The target is the probable chemoreceptor glutamine deamidase CheD from Spartinivicinus.

Target sequence: MVVERSTPNSLKKMDCQEAAEVKVVKLLPGEVYSSSEHEDIVTILGSCVATCLWDPIAKVGGMNHFMLPEAKKQIKLSSISVNQSSVRMLMGRYGNFAMFYLIESLLKKGAHLHNLQAKLFGGAKMIKHMSDIGKINAEFAISYLKEAEIPIIASHLFGNNARKIVFESRTGVVKIRELSSVYQV

Starting minibinder sequence: MSKKEEKALRKIIREALKEAMEMLMLEIKELIKQYKENPSDDIKEAIEFWIDFYLVLEKELEKNADS

The predicted pose of the binder on its target:
């Protein structure tokens, strides 16, 4: 299987047709994005985890990015009147809400729960002498998806390095670069 | 919702934002250390990404300050 860097197109002028057509969405922690269009969803992961879900029949995919496994502090959205987007981003930093938001977004775009396939990335131990929040995040995601009966068909988890990933929402392909490498999964 | 309830929820939001910012700062410091040992565009991009997010959280913290 050929591993391809996510930046080859930036090293030379792309074929004119391809350079003009790909929208890139930068996904920050706490955000969720899904699309059936020709789009790349990009994020960078340390101890955080990204879940990529894809419906190969509906041809729609989406990604979340969460920092902490499960919220112990529940915040009712109707009780917070200050900033609705603030609340959503805050809650989306927790795995349980990040998963709910991602699945909700995909279903609204025509995905079916029984068709979803998952790919998981991140969960690095960035700081050697501290607790391994990356492992906790990754294990939460694995457990959540197993309980939801969503198969994990690929993963690149743990280790000690930051990762950049590019998720092609229309194809379900993820490209990975671990500081010096790019992987397709 | 009463002003007292709104204040209590705002405090919870501020505490959650500060926790996220502390976690981010630890990882930013680690990436800066790695950059100093082996400068690369990939590490620089990661630092910039995390700093951008840190600044987003900082703005949200300001929005939820005591008035």
């Amino acid at each position: 299987m050929v591993v391809e860097r996510s930046t080859p197109n930036s090293l030379k002028k792309m074929d004119c047709q391809e350079a003009a057509e790909v929208k890139v969405v930068k996904l920050l922690p706490g955000e969720v994005y899904s699309s059936s269009e020709h789009e790349d969803i990009v994020t960078i992961l340390g101890s955080c985890v990204a879940t990529c879900l894809w419906d190969p029949i509906a041809k729609v995919g989406g990604m979340n990015h969460f920092m902490l496994p499960e919220a112990k502090k529940q915040i009712k959205l109707s009780s917070i009147s200050v900033n609705q987007s603030s609340v959503r981003m805050l809650m989306g930093r927790y795995g349980n809400f990040a998963m709910f938001y991602l699945i909700e977004s995909l279903l609204k775009k025509g995905a079916h729960l029984h068709n979803l396939q998952a790919k998981l990335f991140g969960g690095a131990k960035m700081i050697k002498h501290m607790s391994d929040i990356g492992k906790i995040n990754a294990e939460f995601a694995i457990s959540y998806l197993k309980e939801a009966e969503i198969p994990i068909i690929a993963s690149h988890l743990f280790g000690n390095n930051a990762r950049k990933i590019v998720f092609e929402s229309r194809t379900g392909v993820v490209k990975i670069r671990e500081l010096s490498s790019v992987y397709q999964v | 919702m009463s002003k007292k309830e709104e204040k209590a929820l705002r405090k919870i939001i501020r505490e959650a934002l500060k926790e996220a910012m502390e976690m981010l700062m630890l990882e930013i410091k680690e990436l800066i250390k790695q950059y100093k040992e082996n400068p690369s565009d990939d590490i620089k991009e990661a630092i910039e990404f995390w700093i951008d997010f840190y600044l987003v959280l900082e703005k949200e913290l300001e929005k939820n300050a005591d008035s």

All structures and binding outcomes here are predictions from modeled complexes, not measurements.

## Mutant 1: Trp50Leu

Trp50, in the binder's second helix, rests against target Leu45 and Cys48. Applied to this binder, Trp50Leu is predicted to be highly detrimental to binding, so the starting design remains the baseline. Leucine makes no lasting target contact, and binder Glu27 loses its packing against target Met126. Although hydrophobic, leucine is probably too small to replace the indole ring.

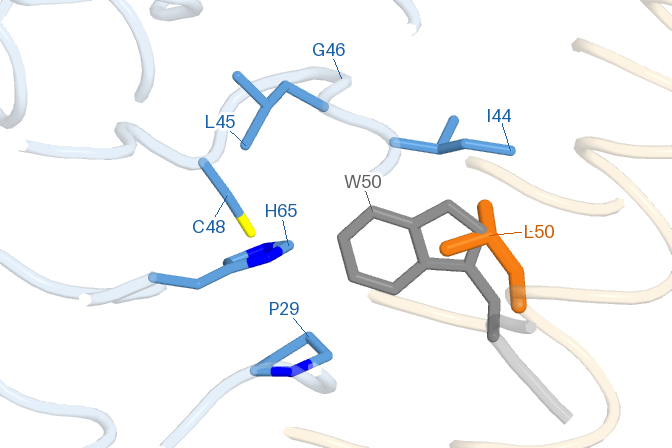
Trp50Leu near target Leu45 and Cys48, with the old side chain gray, the new one orange and target residues blue. Each close-up shows one of several predicted models, with close polar atoms joined by dashes; the discussion ignores those that don't recur across predictions.

## Mutant 2: Trp50Gln

The same tryptophan, beside target Leu45 and Cys48, now becomes polar glutamine. For this variant, the modeled interface binds worse, and the swap is dropped. Glutamine also fails to hold a target contact. Together, these mutants suggest that the site needs tryptophan's broad surface, though the contacts do not explain why leucine fares worse than glutamine.

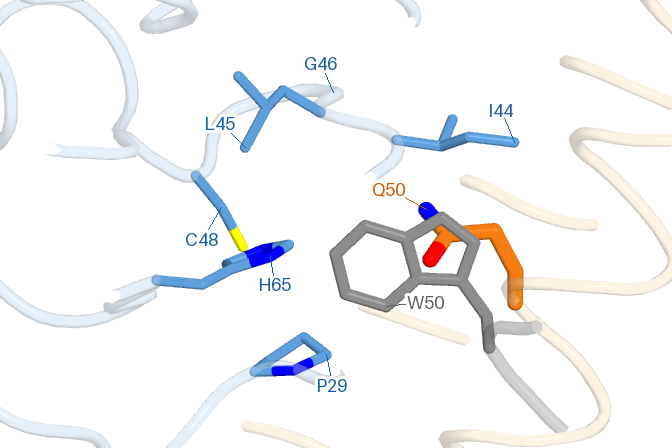
Trp50Gln with target Ile44, Leu45 and Cys48.

## Mutant 3: Glu27Val

Glu27, in the binder's first helix, hydrogen-bonds to target Ser47, including its backbone, and packs against target Met126. Glu27Val is a probable severe impairment, and glutamate stays. The mutant yields no reliable bound model, so its contacts cannot be read. Valine's side chain cannot form hydrogen bonds, which suggests that the swap removes a polar anchor.

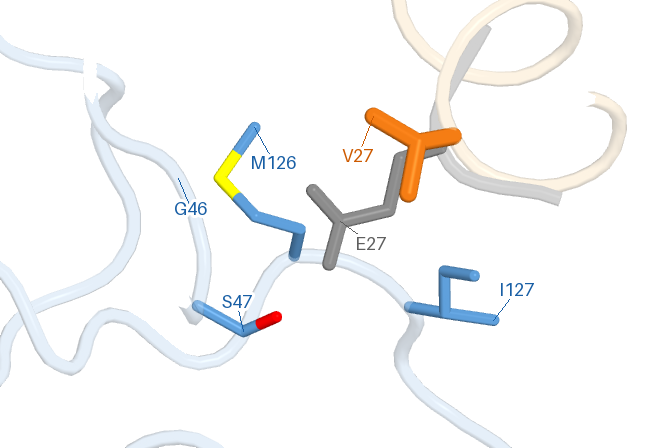
Glu27Val with target Ser47 and Met126.

## Mutant 4: Asp52Glu

Asp52, in the binder's second helix, forms a salt bridge with target Lys26. The Asp52Glu variant's predicted affinity is higher, and it becomes the baseline. The bridge persists, while far away binder Met1 and Leu9 pick up target Val82. Glutamate's extra length or stronger helix preference may help, but the local contacts show no clear cause.

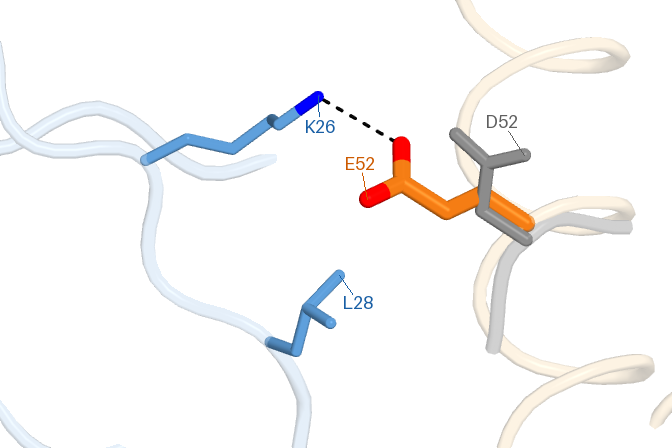
Asp52Glu with target Lys26 and Leu28.

## Mutant 5: Glu19Leu

Glu19, in the binder's first helix, only grazes target Leu68. With Glu19Leu in place, the target is predicted to be engaged worse than by the baseline, which stands. Leucine likewise just brushes Leu68, so the added hydrophobicity buys no packing. The contacts leave the loss unexplained.

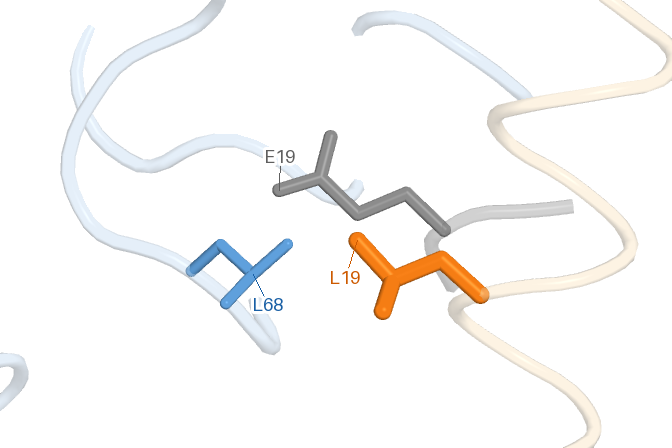
Glu19Leu beside target Leu68.

## Mutant 6: Phe53Asp

Phe53, in the binder's second helix, lies against target Leu28, Pro29, Met67 and Arg93. Phe53Asp is predicted to be beneficial for binding and is carried forward. Aspartate keeps the Pro29 contact and forms a salt bridge with Arg93, while binder Ile13, Leu17 and Trp50 gain packing elsewhere. Pairing with the arginine's charge seems worth more than the ring's hydrophobic contacts.

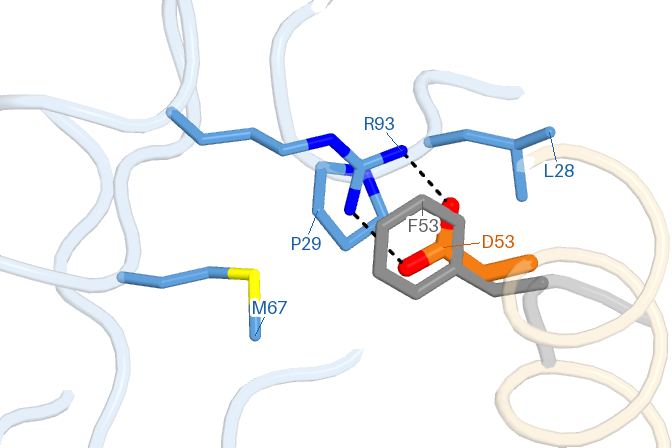
Phe53Asp among target Leu28, Pro29, Met67 and Arg93.

## Mutant 7: Leu57Arg

One turn along the binder helix, Leu57 packs against target Met89 and Arg93. For the Leu57Arg variant, the computed interface binds far worse, so leucine is kept. Arginine reaches the same residues but brings its positive charge close to Arg93, and binder Glu60 loses its hydrogen bond to target Ser86. Repulsion probably adds to the cost of replacing a nonpolar side chain.

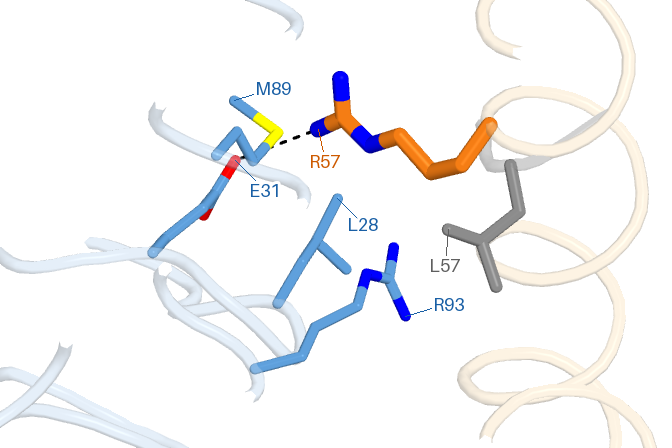
Leu57Arg with target Met89 and Arg93.

## Mutant 8: Leu31Met

Leu31, in the binder's first helix, touches target Met126. Leu31Met is a probable wash, and the baseline is unchanged. Methionine keeps that contact and extends to target Ala162, while binder Trp50 loses target Ile44. Either hydrophobic side chain appears adequate here.

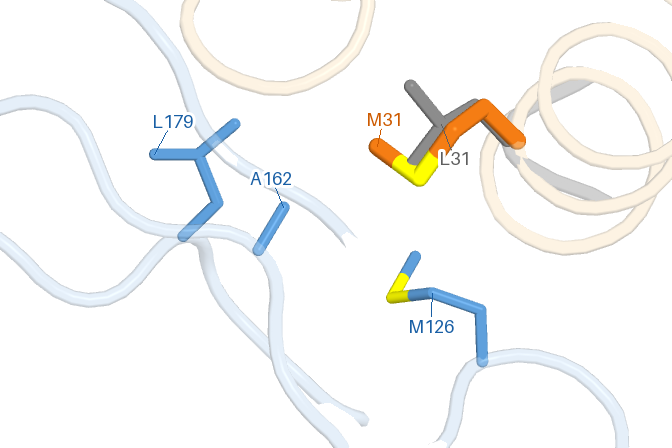
Leu31Met with target Met126 and Ala162.

## Mutant 9: Glu52Lys

This swap reverses the charge of binder Glu52, the salt-bridge partner of target Lys26. The variant's predicted affinity is about the same as the baseline's, and glutamate stays. Lysine finds no stable partner on the target. The bridge thus seems dispensable, and the earlier gain may owe more to replacing aspartate with a longer, helix-friendly residue.

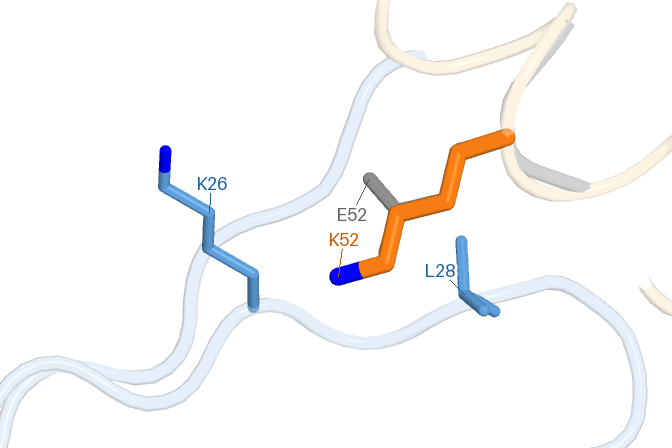
Glu52Lys with target Lys26 and Leu28.

## Mutant 10: Asp53Trp

Binder Asp53 touches target Pro29 and pairs with target Arg93. With Asp53Trp in place, the modeled binder engages the target far worse, so aspartate remains. Tryptophan packs against target Leu28, Pro29 and Met67, much as phenylalanine does, but the salt bridge is gone and binder Leu57 loses contact with Arg93. Both aromatics trail aspartate, suggesting a preference for a small acid.

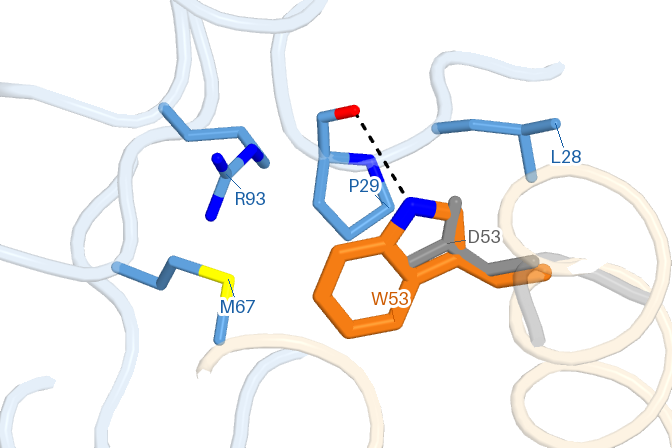
Asp53Trp among target Leu28, Pro29, Met67 and Arg93.

## Mutant 11: Ile13Ala

Ile13, in the binder's first helix, sits against Val87 and Leu90 of a target helix. Ile13Ala is predicted to be detrimental to binding and is set aside. Alanine only skims target Leu90 and Met91, and binder Ala16 also loses Leu90. A methyl group is probably too little to cover this hydrophobic patch.

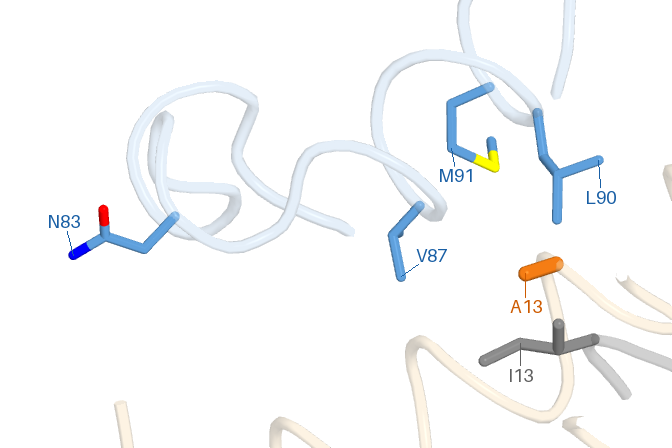
Ile13Ala with target Val87, Leu90 and Met91.

## Mutant 12: Leu57Asp

Binder Leu57, which contacts target Met89 and Arg93, now becomes an acid. For the Leu57Asp variant, the predicted interface binds worse, and the baseline holds. Aspartate forms a salt bridge with Arg93 but gives up Met89, and the hydrogen bond from binder Glu60 to target Ser86 again disappears. Since either charge does harm, nonpolar packing seems to matter most here, especially with binder Asp53 already pairing with the arginine.

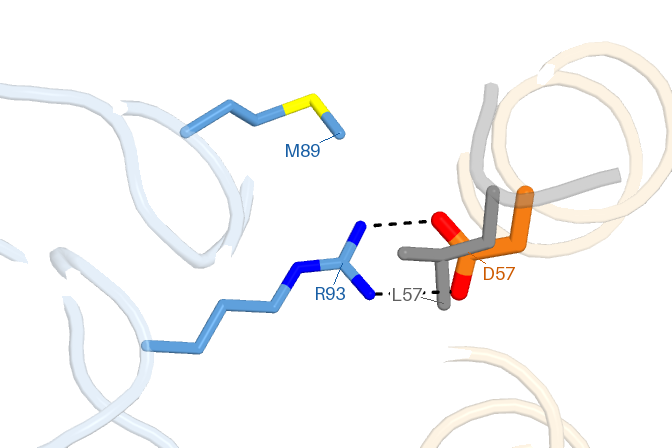
Leu57Asp with target Met89 and Arg93.

## Mutant 13: Glu37Val

Glu37, late in the binder's first helix, has no persistent target contact. Glu37Val is probably neutral for binding and is not adopted. Valine also stays clear of the target, which likely explains the indifference, although binder Gln34 gains a contact with target Ser181.

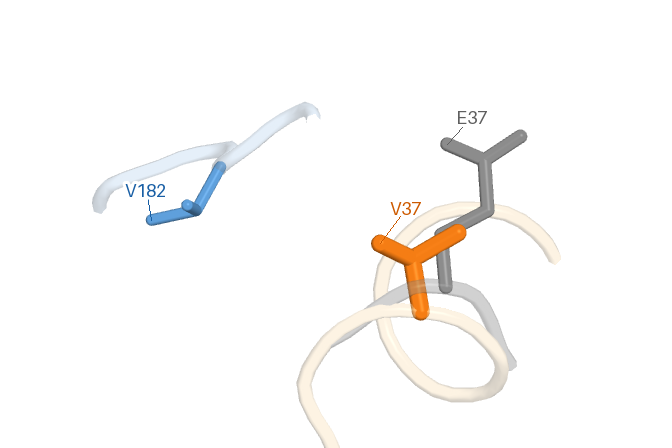
Glu37Val near target Val182.

## Mutant 14: Ala20Phe

Ala20, in the binder's first helix, makes only glancing contact with target Met67 in the baseline. The Ala20Phe variant's computed affinity is higher, making it the new baseline. The ring packs against target Met67, Leu68, Leu90, Arg93 and Tyr94. It apparently fills a largely hydrophobic hollow that alanine leaves open.

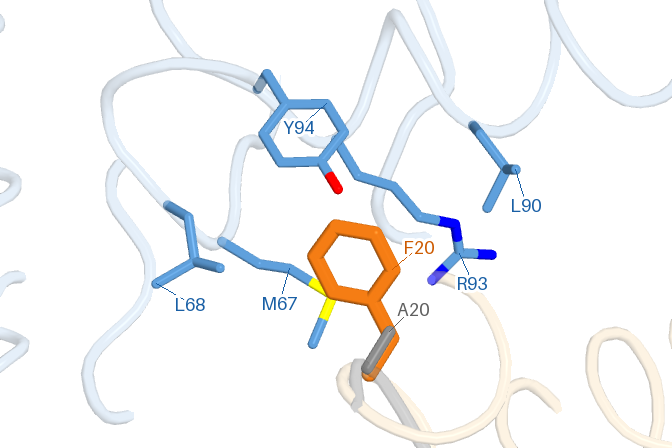
Ala20Phe among target Met67, Leu68, Leu90, Arg93 and Tyr94.

## Mutant 15: Glu45Tyr

Glu45, in the binder's second helix, packs against target Ile44 and Lys164 and forms a salt bridge with the lysine. With Glu45Tyr in place, the target is predicted to be engaged about as well as by the baseline, which is retained. Tyrosine keeps only the Ile44 contact. Either the bridge contributes little or the ring's packing makes up for it.

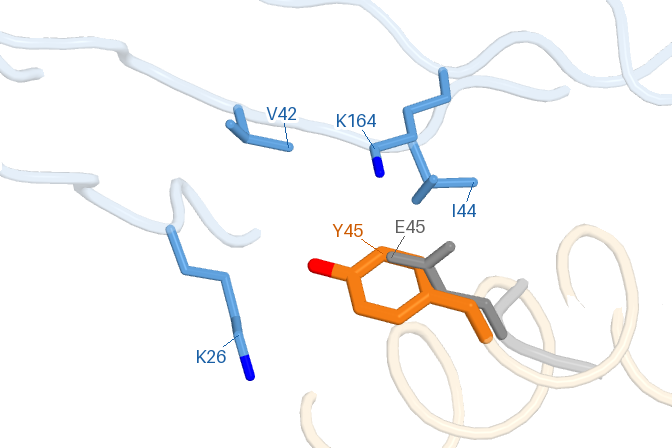
Glu45Tyr with target Ile44 and Lys164.

## Mutant 16: Phe49Glu

Phe49, in the binder's second helix, spreads across target Lys26, Leu28, Pro29 and Ile44. Phe49Glu is predicted to be roughly neutral for binding, so phenylalanine stays. Glutamate keeps Lys26 and Ile44 but loses the other contacts. The nearby lysine may make an acid tolerable, though no salt bridge appears.

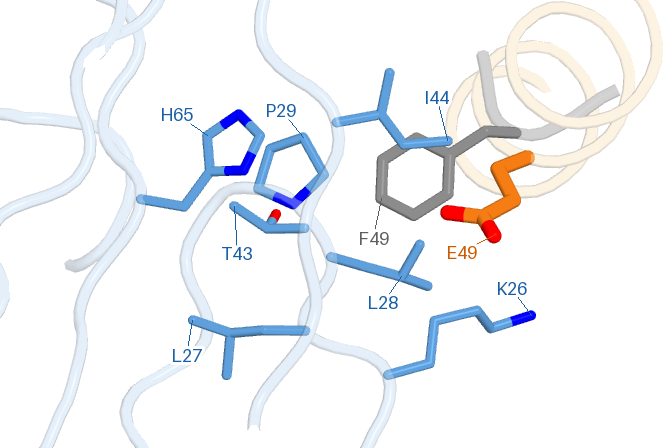
Phe49Glu with target Lys26, Leu28, Pro29 and Ile44.

## The final design

The best design overall is mutant 14, which combines Asp52Glu, Phe53Asp and Ala20Phe. It is predicted to bind far better than the start, with a confidently modeled interface.

Final sequence: MSKKEEKALRKIIREALKEFMEMLMLEIKELIKQYKENPSDDIKEAIEFWIEDYLVLEKELEKNADS

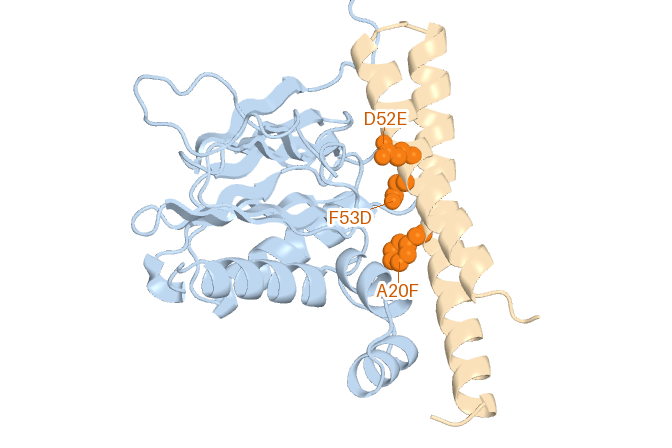
The final complex, with the target pale blue, the binder pale orange and side chains that differ from the start as orange spheres.

## What the target wants

On the binder's first helix, the predictions favor substantial hydrophobic side chains: isoleucine at 13 against target Val87 and Leu90, and phenylalanine at 20 between target Met67, Leu68, Leu90, Arg93 and Tyr94. They also favor glutamate at 27, hydrogen-bonded to target Ser47.

On the second helix, they favor tryptophan at 50 against target Ile44 and Leu45, aspartate at 53 paired with target Arg93, and leucine at 57 against target Met89. Glutamate outperforms aspartate at 52, but its charge seems optional. Binder positions 31, 37, 45 and 49 tolerate the swaps tried, even where a salt bridge or ring contacts are lost.

The models argue against shrinking binder positions 13 or 50, removing the hydrogen bonds at 27, and placing leucine at 19 or an aromatic ring at 53. They also disfavor either charge at 57, above all a positive one beside target Arg93.